A tryptophan in a helical stretch of the target, the outer membrane lipoprotein Blc from Dyella, stood out at the binding site: the starting nanobody surrounded it with side chains from CDR1, CDR3 and the framework. All structures and binding outcomes here were predicted, not measured.

Target sequence: MRVPRIFVMALMAMLALPAARAQQLANAPVQQLDLKRYLGEWHEIAHLPMFFQRQCVDTISAAYRSLPDGQVSVHNACRTRDGQMDASDGVARTTPVAGALKVRFAPSWLAWVPWVWADYWVLEVDPEYRWALVGSPSRNYLWVLSRDAHMQRSQFEALRHRAQLRGYPIERLVMSAPLD

Starting nanobody: QVQLVESGGGLVQAGGSLRLSCAASGFTSSILVTAWFRRAPGKEREFVAAITSDGRSTYYADSVKGRFTISRDHAKNTVSLQMNSLRPEDTAVYYCAAVTLRFAAPAGFSFRIYWGQGTRVTVSA

The two are predicted to dock like this:
Amino acid sequence: MRVPRIFVMALMAMLALPAARAQQLANAPVQQLDLKRYLGEWHEIAHLPMFFQRQCVDTISAAYRSLPDGQVSVHNACRTRDGQMDASDGVARTTPVAGALKVRFAPSWLAWVPWVWADYWVLEVDPEYRWALVGSPSRNYLWVLSRDAHMQRSQFEALRHRAQLRGYPIERLVMSAPLD
Amino acid sequence: QVQLVESGGGLVQAGGSLRLSCAASGFTSSILVTAWFRRAPGKEREFVAAITSDGRSTYYADSVKGRFTISRDHAKNTVSLQMNSLRPEDTAVYYCAAVTLRFAAPAGFSFRIYWGQGTRVTVSA
């Protein structure tokens, strides 16, 4: 019984699995973001460590509010090692890409220094604006944010995995708040 | 303990010169920018000049451009302000300021500013 060459080639193609490649997601900000819904208070669930000593131990939050000039005020607060609450204020400006903001915490007399403007990329936001994944072009900075000071473990692990698929060094993530 | 100590203030006649120095000590974080500010009697504190820690970039208020020069001495860990062609309106307490990184939180880096106690400069007519 002769099997046709076309049938054997089709069967071999169906059985020939390509070598598995690691799935990758683009490291890019969301193209659409409802900024009004993004405003308000966010709690930090986890972050990538920075190159300098971090003073915050827990109770880490960011509050975003509209300014009259169309910019966004940024109020970051945390509890420090001595048990005191510390805070820092900044300004965010929009870019042509909805999920890409530029943020400056340095006072205005430092605005002439280019590196005082940081990229703030909303990589993902919950359809109901209850959580967000925020990153950067370099992949050196990453935040997992929630409207609550906690997050469901399954949701966190899904976000962590998708950050890994974007090339972020998630093994270095530091938890800032509890998982449920 | 973090300290910024200014020196070199005093009384000088108009058209004269003074050199201010700012010595930094006790910093555990790297200083990114050092600046001079001044406060004249009855006025708000105003920016004078700034220099990056590598000494490569400087910035001046318009009122002092061409007359004042900010510089960094890495060996002595000091920042100086050379003030030439002084005018009576330059009369003020001069403050050193140092900028360090503080923390990163959602939205990027936070900076901390440390202030010295100030040194008085009086320019007589």
């Amino acid at each position: 019984m002769r099997v046709p060459r076309i049938f054997v080639m089709a069967l071999m193609a169906m059985l020939a699995l390509p070598a598995a490649r690691a799935q990758q997601l683009a490291n890019a900000p969301v193209q659409q973001l409802d900024l009004k819904r993004y405003l308000g208070e966010w709690h930090e669930i986890a972050h990538l460590p920075m190159f300098f000593q971090r003073q915050c131990v827990d109770t880490i939050s960011a509050a975003y509010r509209s300014l009259p000039d169309g910019q966004v005020s940024v109020h970051n607060a945390c509890r420090t090692r001595d048990g005191q609450m510390d805070a820092s204020d900044g300004v965010a400006r929009t870019t042509p890409v909805a999920g890409a903001l530029k943020v400056r915490f340095a006072p205005s007399w430092l605005a002439w220094v280019p590196w005082v403007w940081a990229d703030y990329w909303v990589l993902e936001v919950d359809p109901e604006y209850r959580w967000a994944l925020v990153g950067s072009p370099s992949r050196n900075y990453l935040w997992v944010l929630s409207r609550d000071a906690h997050m469901q473990r399954s949701q966190f692990e899904a976000l962590r995995h998708r950050a890994q698929l974007r090339g972020y060094p998630i093994e270095r993530l530091v938890m800032s708040a509890p998982l449920d | 303990q973090v300290q910024l100590v200014e020196s070199g203030g005093g009384l000088v006649q108009a058209g004269g010169s003074l050199r201010l120095s700012c010595a930094a000590s006790g910093f555990t974080s790297s200083i990114l920018v050092t600046a001079w500010f001044r406060r004249a009697p009855g006025k708000e504190r105003e920016f004078v000049a700034a220099i990056t820690s590598d000494g490569r970039s400087t910035y001046y208020a318009d009122s002092v451009k061409g007359r004042f020069t900010i510089s960094r001495d890495h060996a002595k860990n000091t920042v100086s302000l050379q003030m030439n062609s002084l005018r009576p309106e330059d009369t003020a307490v001069y403050y050193c300021a140092a900028v360090t990184l503080r923390f990163a939180a959602p939205a990027g880096f936070s900076f901390r500013i440390y202030w010295g106690q100030g040194t008085r400069v009086t320019v007589s007519a």

Numbering is sequential along each chain, not by an antibody scheme, making that tryptophan target Trp109. Each candidate was made from and compared with the reference, the best binder so far.

## Candidate 1

Binder Pro106, in CDR3, was changed to Asp. The proline touched target Glu44, Ala62, Trp143 and Leu145, and its backbone hydrogen-bonded to target Asn76. Predicted binding was about the same, and the reference stayed. Aspartate only grazed target Asn76 and Trp143, the pose shifted, and binder Arg102 lost its salt bridge to target Asp86. The contacts did not explain this tolerance.

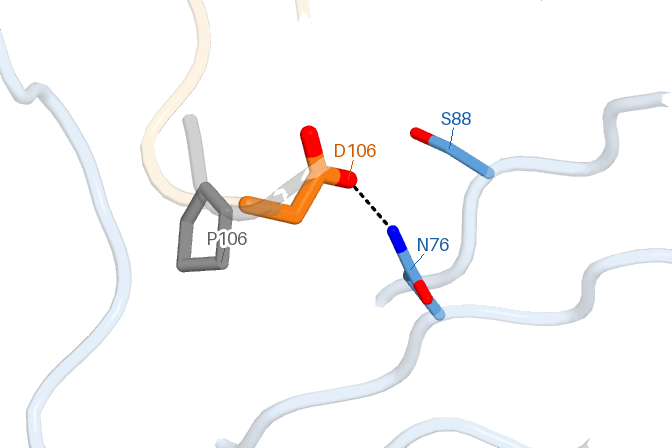
Pro106 to Asp near target Asn76 and Ser88, with the old binder overlaid on the new pose, the old side chain gray, the new one orange and target residues blue. In every panel, a dashed line is a polar contact in that particular model; the text follows the consensus of the predictions, so the two can differ.

## Candidate 2

Val99 to Asn and Arg102 to Tyr were combined in CDR3. The valine lay against target Trp109 and Leu110, while the arginine paired with target Asp86 and the Ala87 backbone. The combination was computed to be unfavorable and was dropped. The binder could not be placed reliably. Losing either a hydrophobic contact or the charge pair may have been responsible.

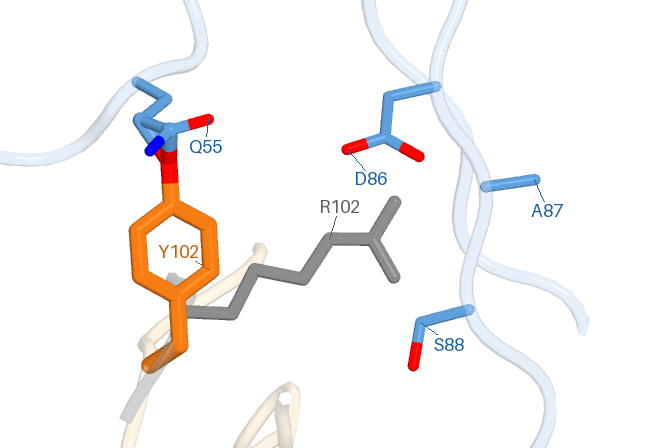
Arg102 to Tyr, with target Gln55, Asp86, Ala87 and Ser88.

## Candidate 3

CDR3 received Phe103 to Tyr and Ala105 to Ile. The phenylalanine contacted target Cys56, Asn76 and Ser88, and the alanine also met Asn76. The pair was predicted to improve binding, and this candidate became the reference. Tyrosine rested against target Gln55, and isoleucine reached target Phe105. That hydrophobic contact may have outweighed hydrogen bonds lost by binder Arg102 and Ala104, although this comparison could not separate the mutations.

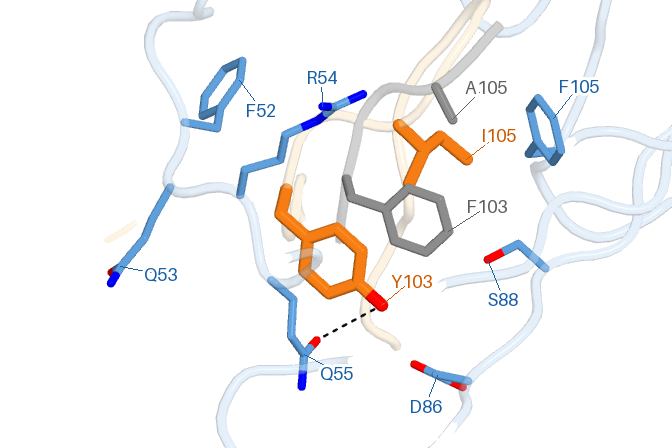
Phe103 to Tyr and Ala105 to Ile, with target residues including Gln55, Asp86 and Phe105.

## Candidate 4

Tyr103 to Phe accompanied Phe109 to Trp in CDR3. The tyrosine touched target Gln55, and binder Phe109 touched target Met50 and Phe52. The result was a predicted loss, so neither was kept. The new phenylalanine met target Phe52 and the tryptophan met target Tyr141, while binder Ala104 and Ile105 left target Met50 and Phe105, respectively. Either mutation could have unsettled the loop.

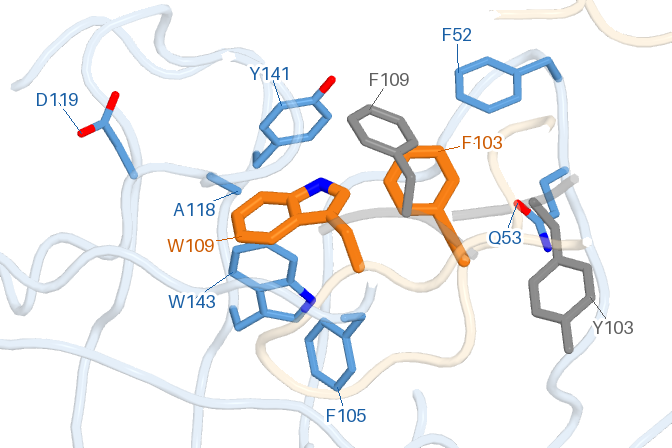
Tyr103 to Phe and Phe109 to Trp, with target residues including Phe52, Phe105 and Tyr141.

## Candidate 5

Binder Ala107, a CDR3 residue nestled against target Val103 and Tyr120, was mutated to Gly. This candidate was expected to be a weaker binder and was set aside. Glycine only skimmed that hydrophobic patch, and contacts gained elsewhere in the loop apparently did not offset the missing methyl group or added flexibility.

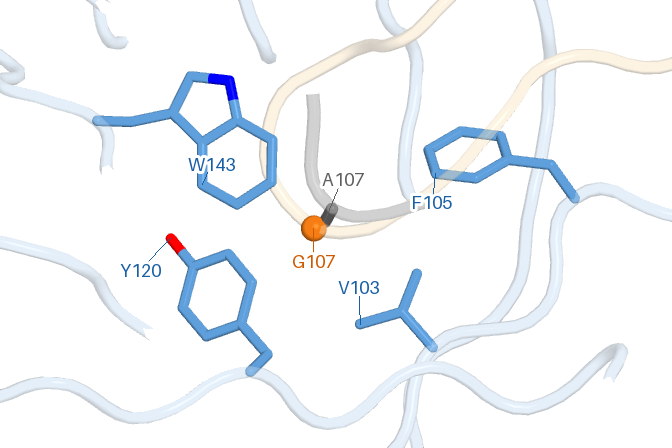
Ala107 to Gly, with target Val103, Phe105, Tyr120 and Trp143.

## Candidate 6

Arg102 to Asp reversed the charge of a CDR3 residue that now only brushed target Phe52. The mutation was predicted to impair binding and was discarded. Aspartate made no consistent target contact. Repulsion from target Asp86, the arginine's partner in the starting design, was a possible cause.

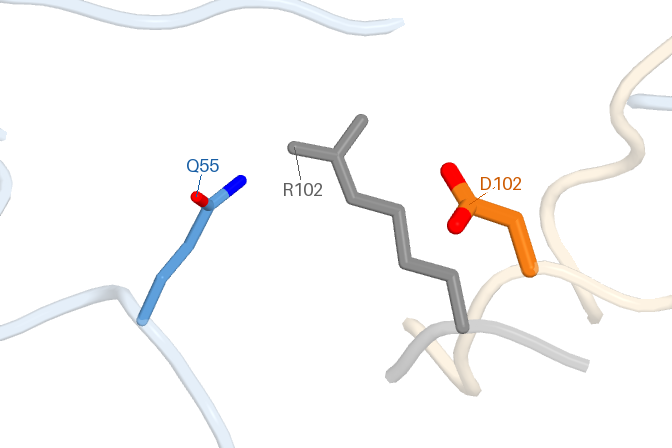
Arg102 to Asp, with target Gln55.

## Candidate 7

Binder Arg102, at the edge of target Phe52, was changed to Met, a long but uncharged residue. A predicted loss left the reference in place. Methionine made similarly faint contact, while binder Tyr103 lost target Gln55 and binder Phe109 lost target Met50. Length alone seemed insufficient to replace arginine.

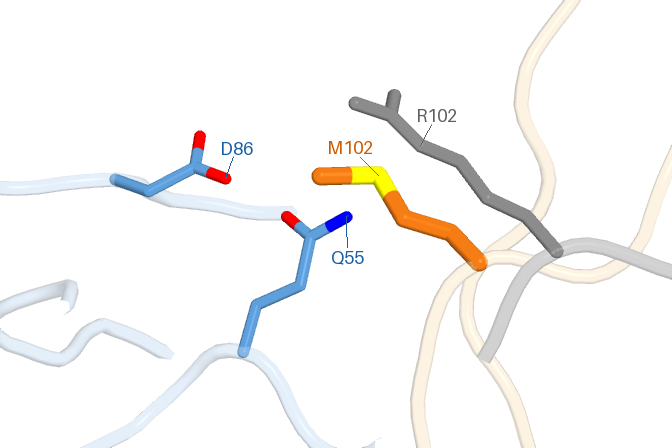
Arg102 to Met, with target Gln55 and Asp86.

## Candidate 8

Ala35 to Trp enlarged a CDR1 side chain that sat against target Trp109. The change was computed to be strongly unfavorable and was rejected. No reliable binding arrangement emerged, probably because the bulky indole occupied space needed by the target's own tryptophan.

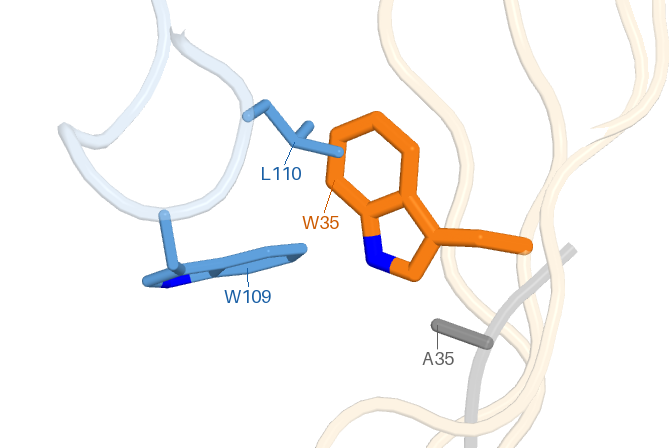
Ala35 to Trp, with target Trp109 and Leu110.

## Candidate 9

Binder Pro106 was mutated to Leu. In the reference, the proline touched target Trp143 and made a backbone hydrogen bond to target Asn76. The mutation was computed to be roughly neutral and was not retained. Leucine reached target Glu44, Ile60, Ser61, Ala62, Trp143 and Leu145, and its backbone bonded to Trp143. Neighboring binder Ile105 exchanged target Phe105 for Cys56 and Asn76, which may have canceled any benefit of the fuller packing.

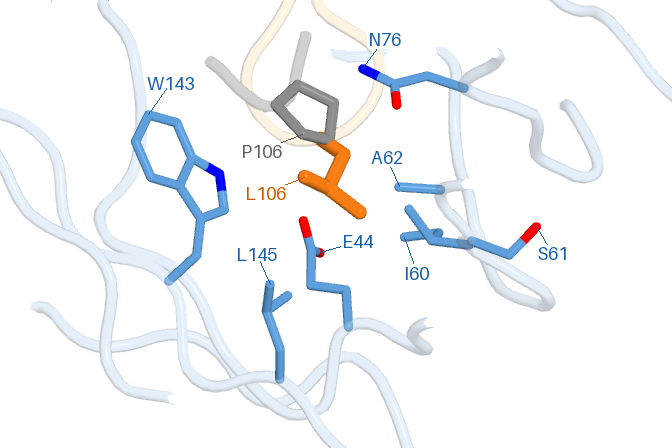
Pro106 to Leu, with target residues including Glu44, Ile60, Trp143 and Leu145.

## Candidate 10

Arg102 to Thr put a short polar residue where the binder's arginine grazed target Phe52. This was predicted to impair binding, and arginine stayed. Threonine kept the same marginal contact, so contacts did not explain the result. Together with the aspartate and methionine variants, it suggested a role for positive charge.

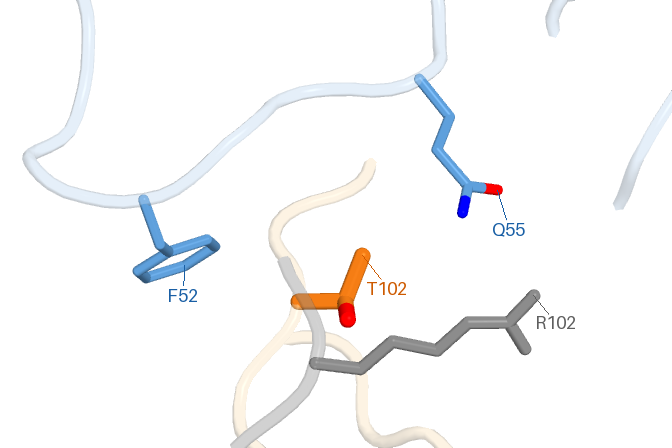
Arg102 to Thr, with target Phe52 and Gln55.

## Candidate 11

Binder Ile105, which leaned on target Phe105, was returned to Ala. The reversion was computed to be unfavorable and was not kept. Alanine contacted target Asn76 instead, and binder Ile113 gained contact with target Trp109. This isolated a contribution from the isoleucine at position 105, probably through its reach to the target's aromatic ring.

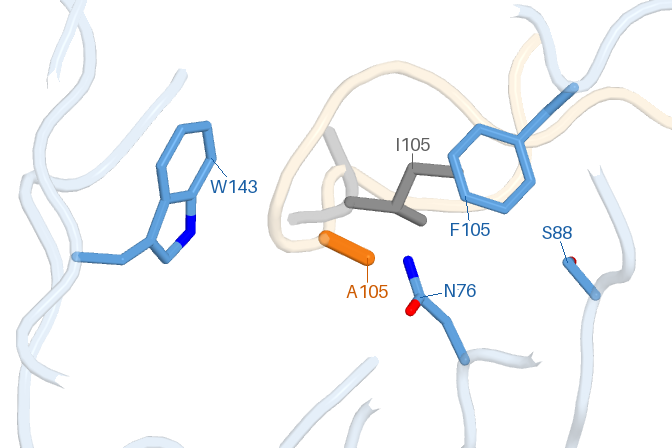
Ile105 to Ala, with target Asn76, Ser88, Phe105 and Trp143.

## Candidate 12

Pro106 to Ile replaced the CDR3 proline that touched target Trp143 and hydrogen-bonded to target Asn76. Expected to be a stronger binder, this candidate became the reference. Isoleucine preserved both interactions and added target Glu44, Ile60 and Ser61. Binder Tyr103 also gained target Cys56, and binder Ser110 hydrogen-bonded to target Ser88. Unlike leucine, the beta-branched side chain seemed to fill this space without pulling binder Ile105 off target Phe105.

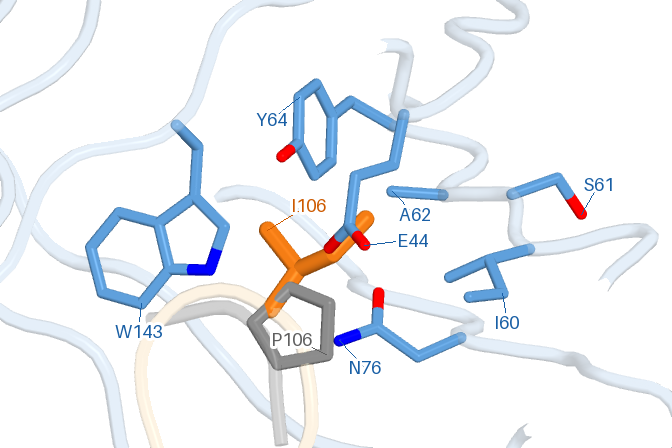
Pro106 to Ile, with target residues including Glu44, Ile60, Ser61, Asn76 and Trp143.

## Candidate 13

Phe111 to Tyr added a hydroxyl to a CDR3 ring lying against target Phe105 and Ala106. The outcome was a predicted gain, and the mutation joined the reference. Tyrosine had the same partners and no new hydrogen bond to the target, leaving the gain unexplained.

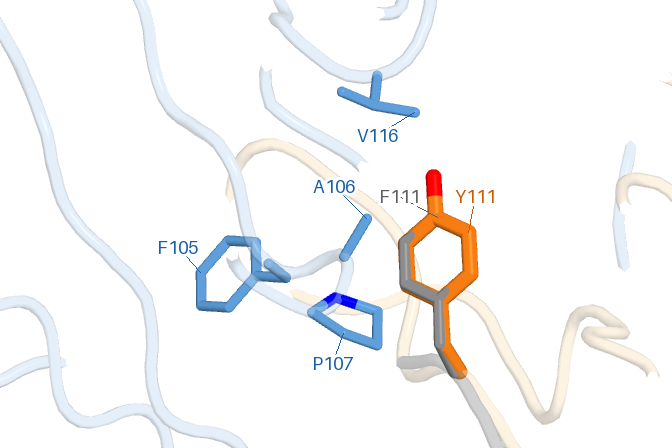
Phe111 to Tyr, with target Phe105, Ala106, Pro107 and Val116.

## Candidate 14

Ala107 to Gly was tested in the updated binder, where the alanine contacted target Tyr120. Predicted binding was essentially unchanged, and alanine was retained. Glycine made only glancing contacts, binder Ile106 gained target Ala62 and Leu145, and binder Ala104 lost its backbone hydrogen bond with target Gln53. The neighboring isoleucine may have compensated for the missing methyl group as proline had not.

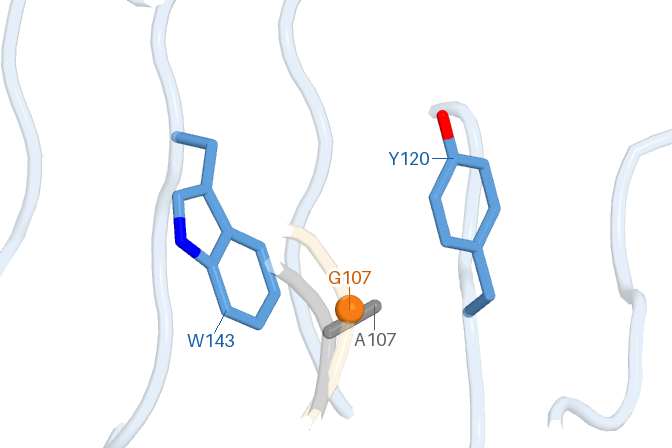
Ala107 to Gly, with target Tyr120 and Trp143.

## Candidate 15

Binder Ala104, in CDR3, was changed to Pro. The alanine touched target Met50 and shared a backbone hydrogen bond with target Gln53. No clear change in binding was predicted, so the reference stood. Proline contacted target Met50 and Phe52 but lacked the hydrogen bond, and binder Leu101 lost target Phe51. The added packing may have balanced these losses.

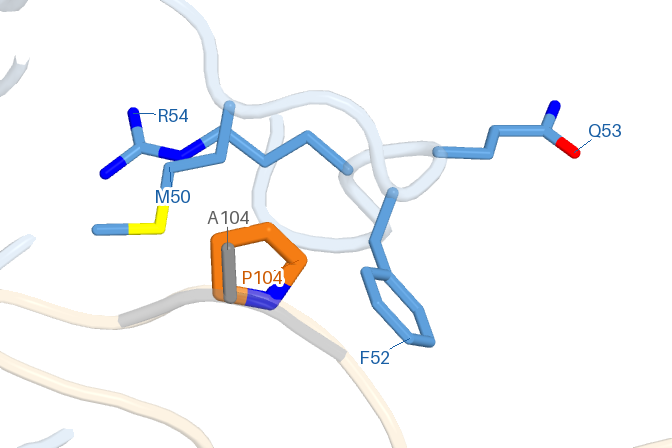
Ala104 to Pro, with target Met50, Phe52, Gln53 and Arg54.

## Final design

Candidate 13 was the best overall, carrying Phe103 to Tyr, Ala105 to Ile, Pro106 to Ile and Phe111 to Tyr. It was expected to be a far stronger binder than the starting design, and its interface was predicted with confidence.

Final sequence: QVQLVESGGGLVQAGGSLRLSCAASGFTSSILVTAWFRRAPGKEREFVAAITSDGRSTYYADSVKGRFTISRDHAKNTVSLQMNSLRPEDTAVYYCAAVTLRYAIIAGFSYRIYWGQGTRVTVSA

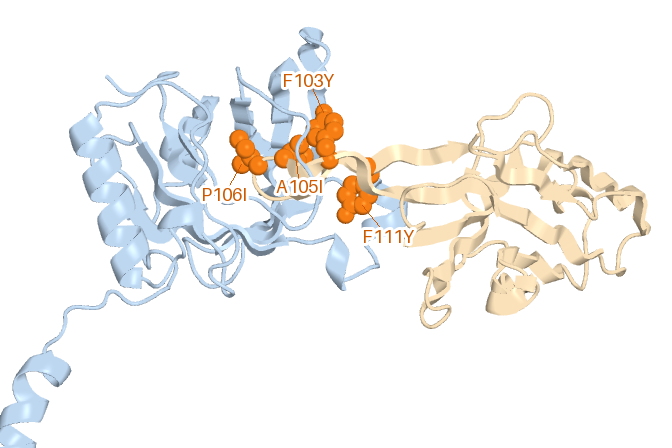
The final complex, with the target pale blue, the binder pale orange and side chains that differ from the start as orange spheres.

## What the predictions favored

The predictions favored a hydrophobic cradle for target Trp109, formed by binder Ala35, Phe37, Phe47 and Val99, with position 35 apparently needing to stay small. Binder Leu32 and Val33 covered target Trp115, and binder Ser57 and Tyr59 met target Trp112, although these were never varied.

In CDR3, they favored isoleucine at 105 against target Phe105, isoleucine at 106 against the target strands around Ile60 and Trp143, and tyrosine at 111. Arginine was preferred at 102, where it paired with target Asp86 in the final model. Binder Tyr103 hydrogen-bonded to the same aspartate, and binder Phe109 covered target Met50, Phe51 and Phe52, but neither position was tested alone.

The predictions argued against bulk at binder position 35, acidic or uncharged replacements at 102, and shortening 105. Glycine at 107 was at best neutral, and the broader contacts of leucine at 106 brought no predicted gain.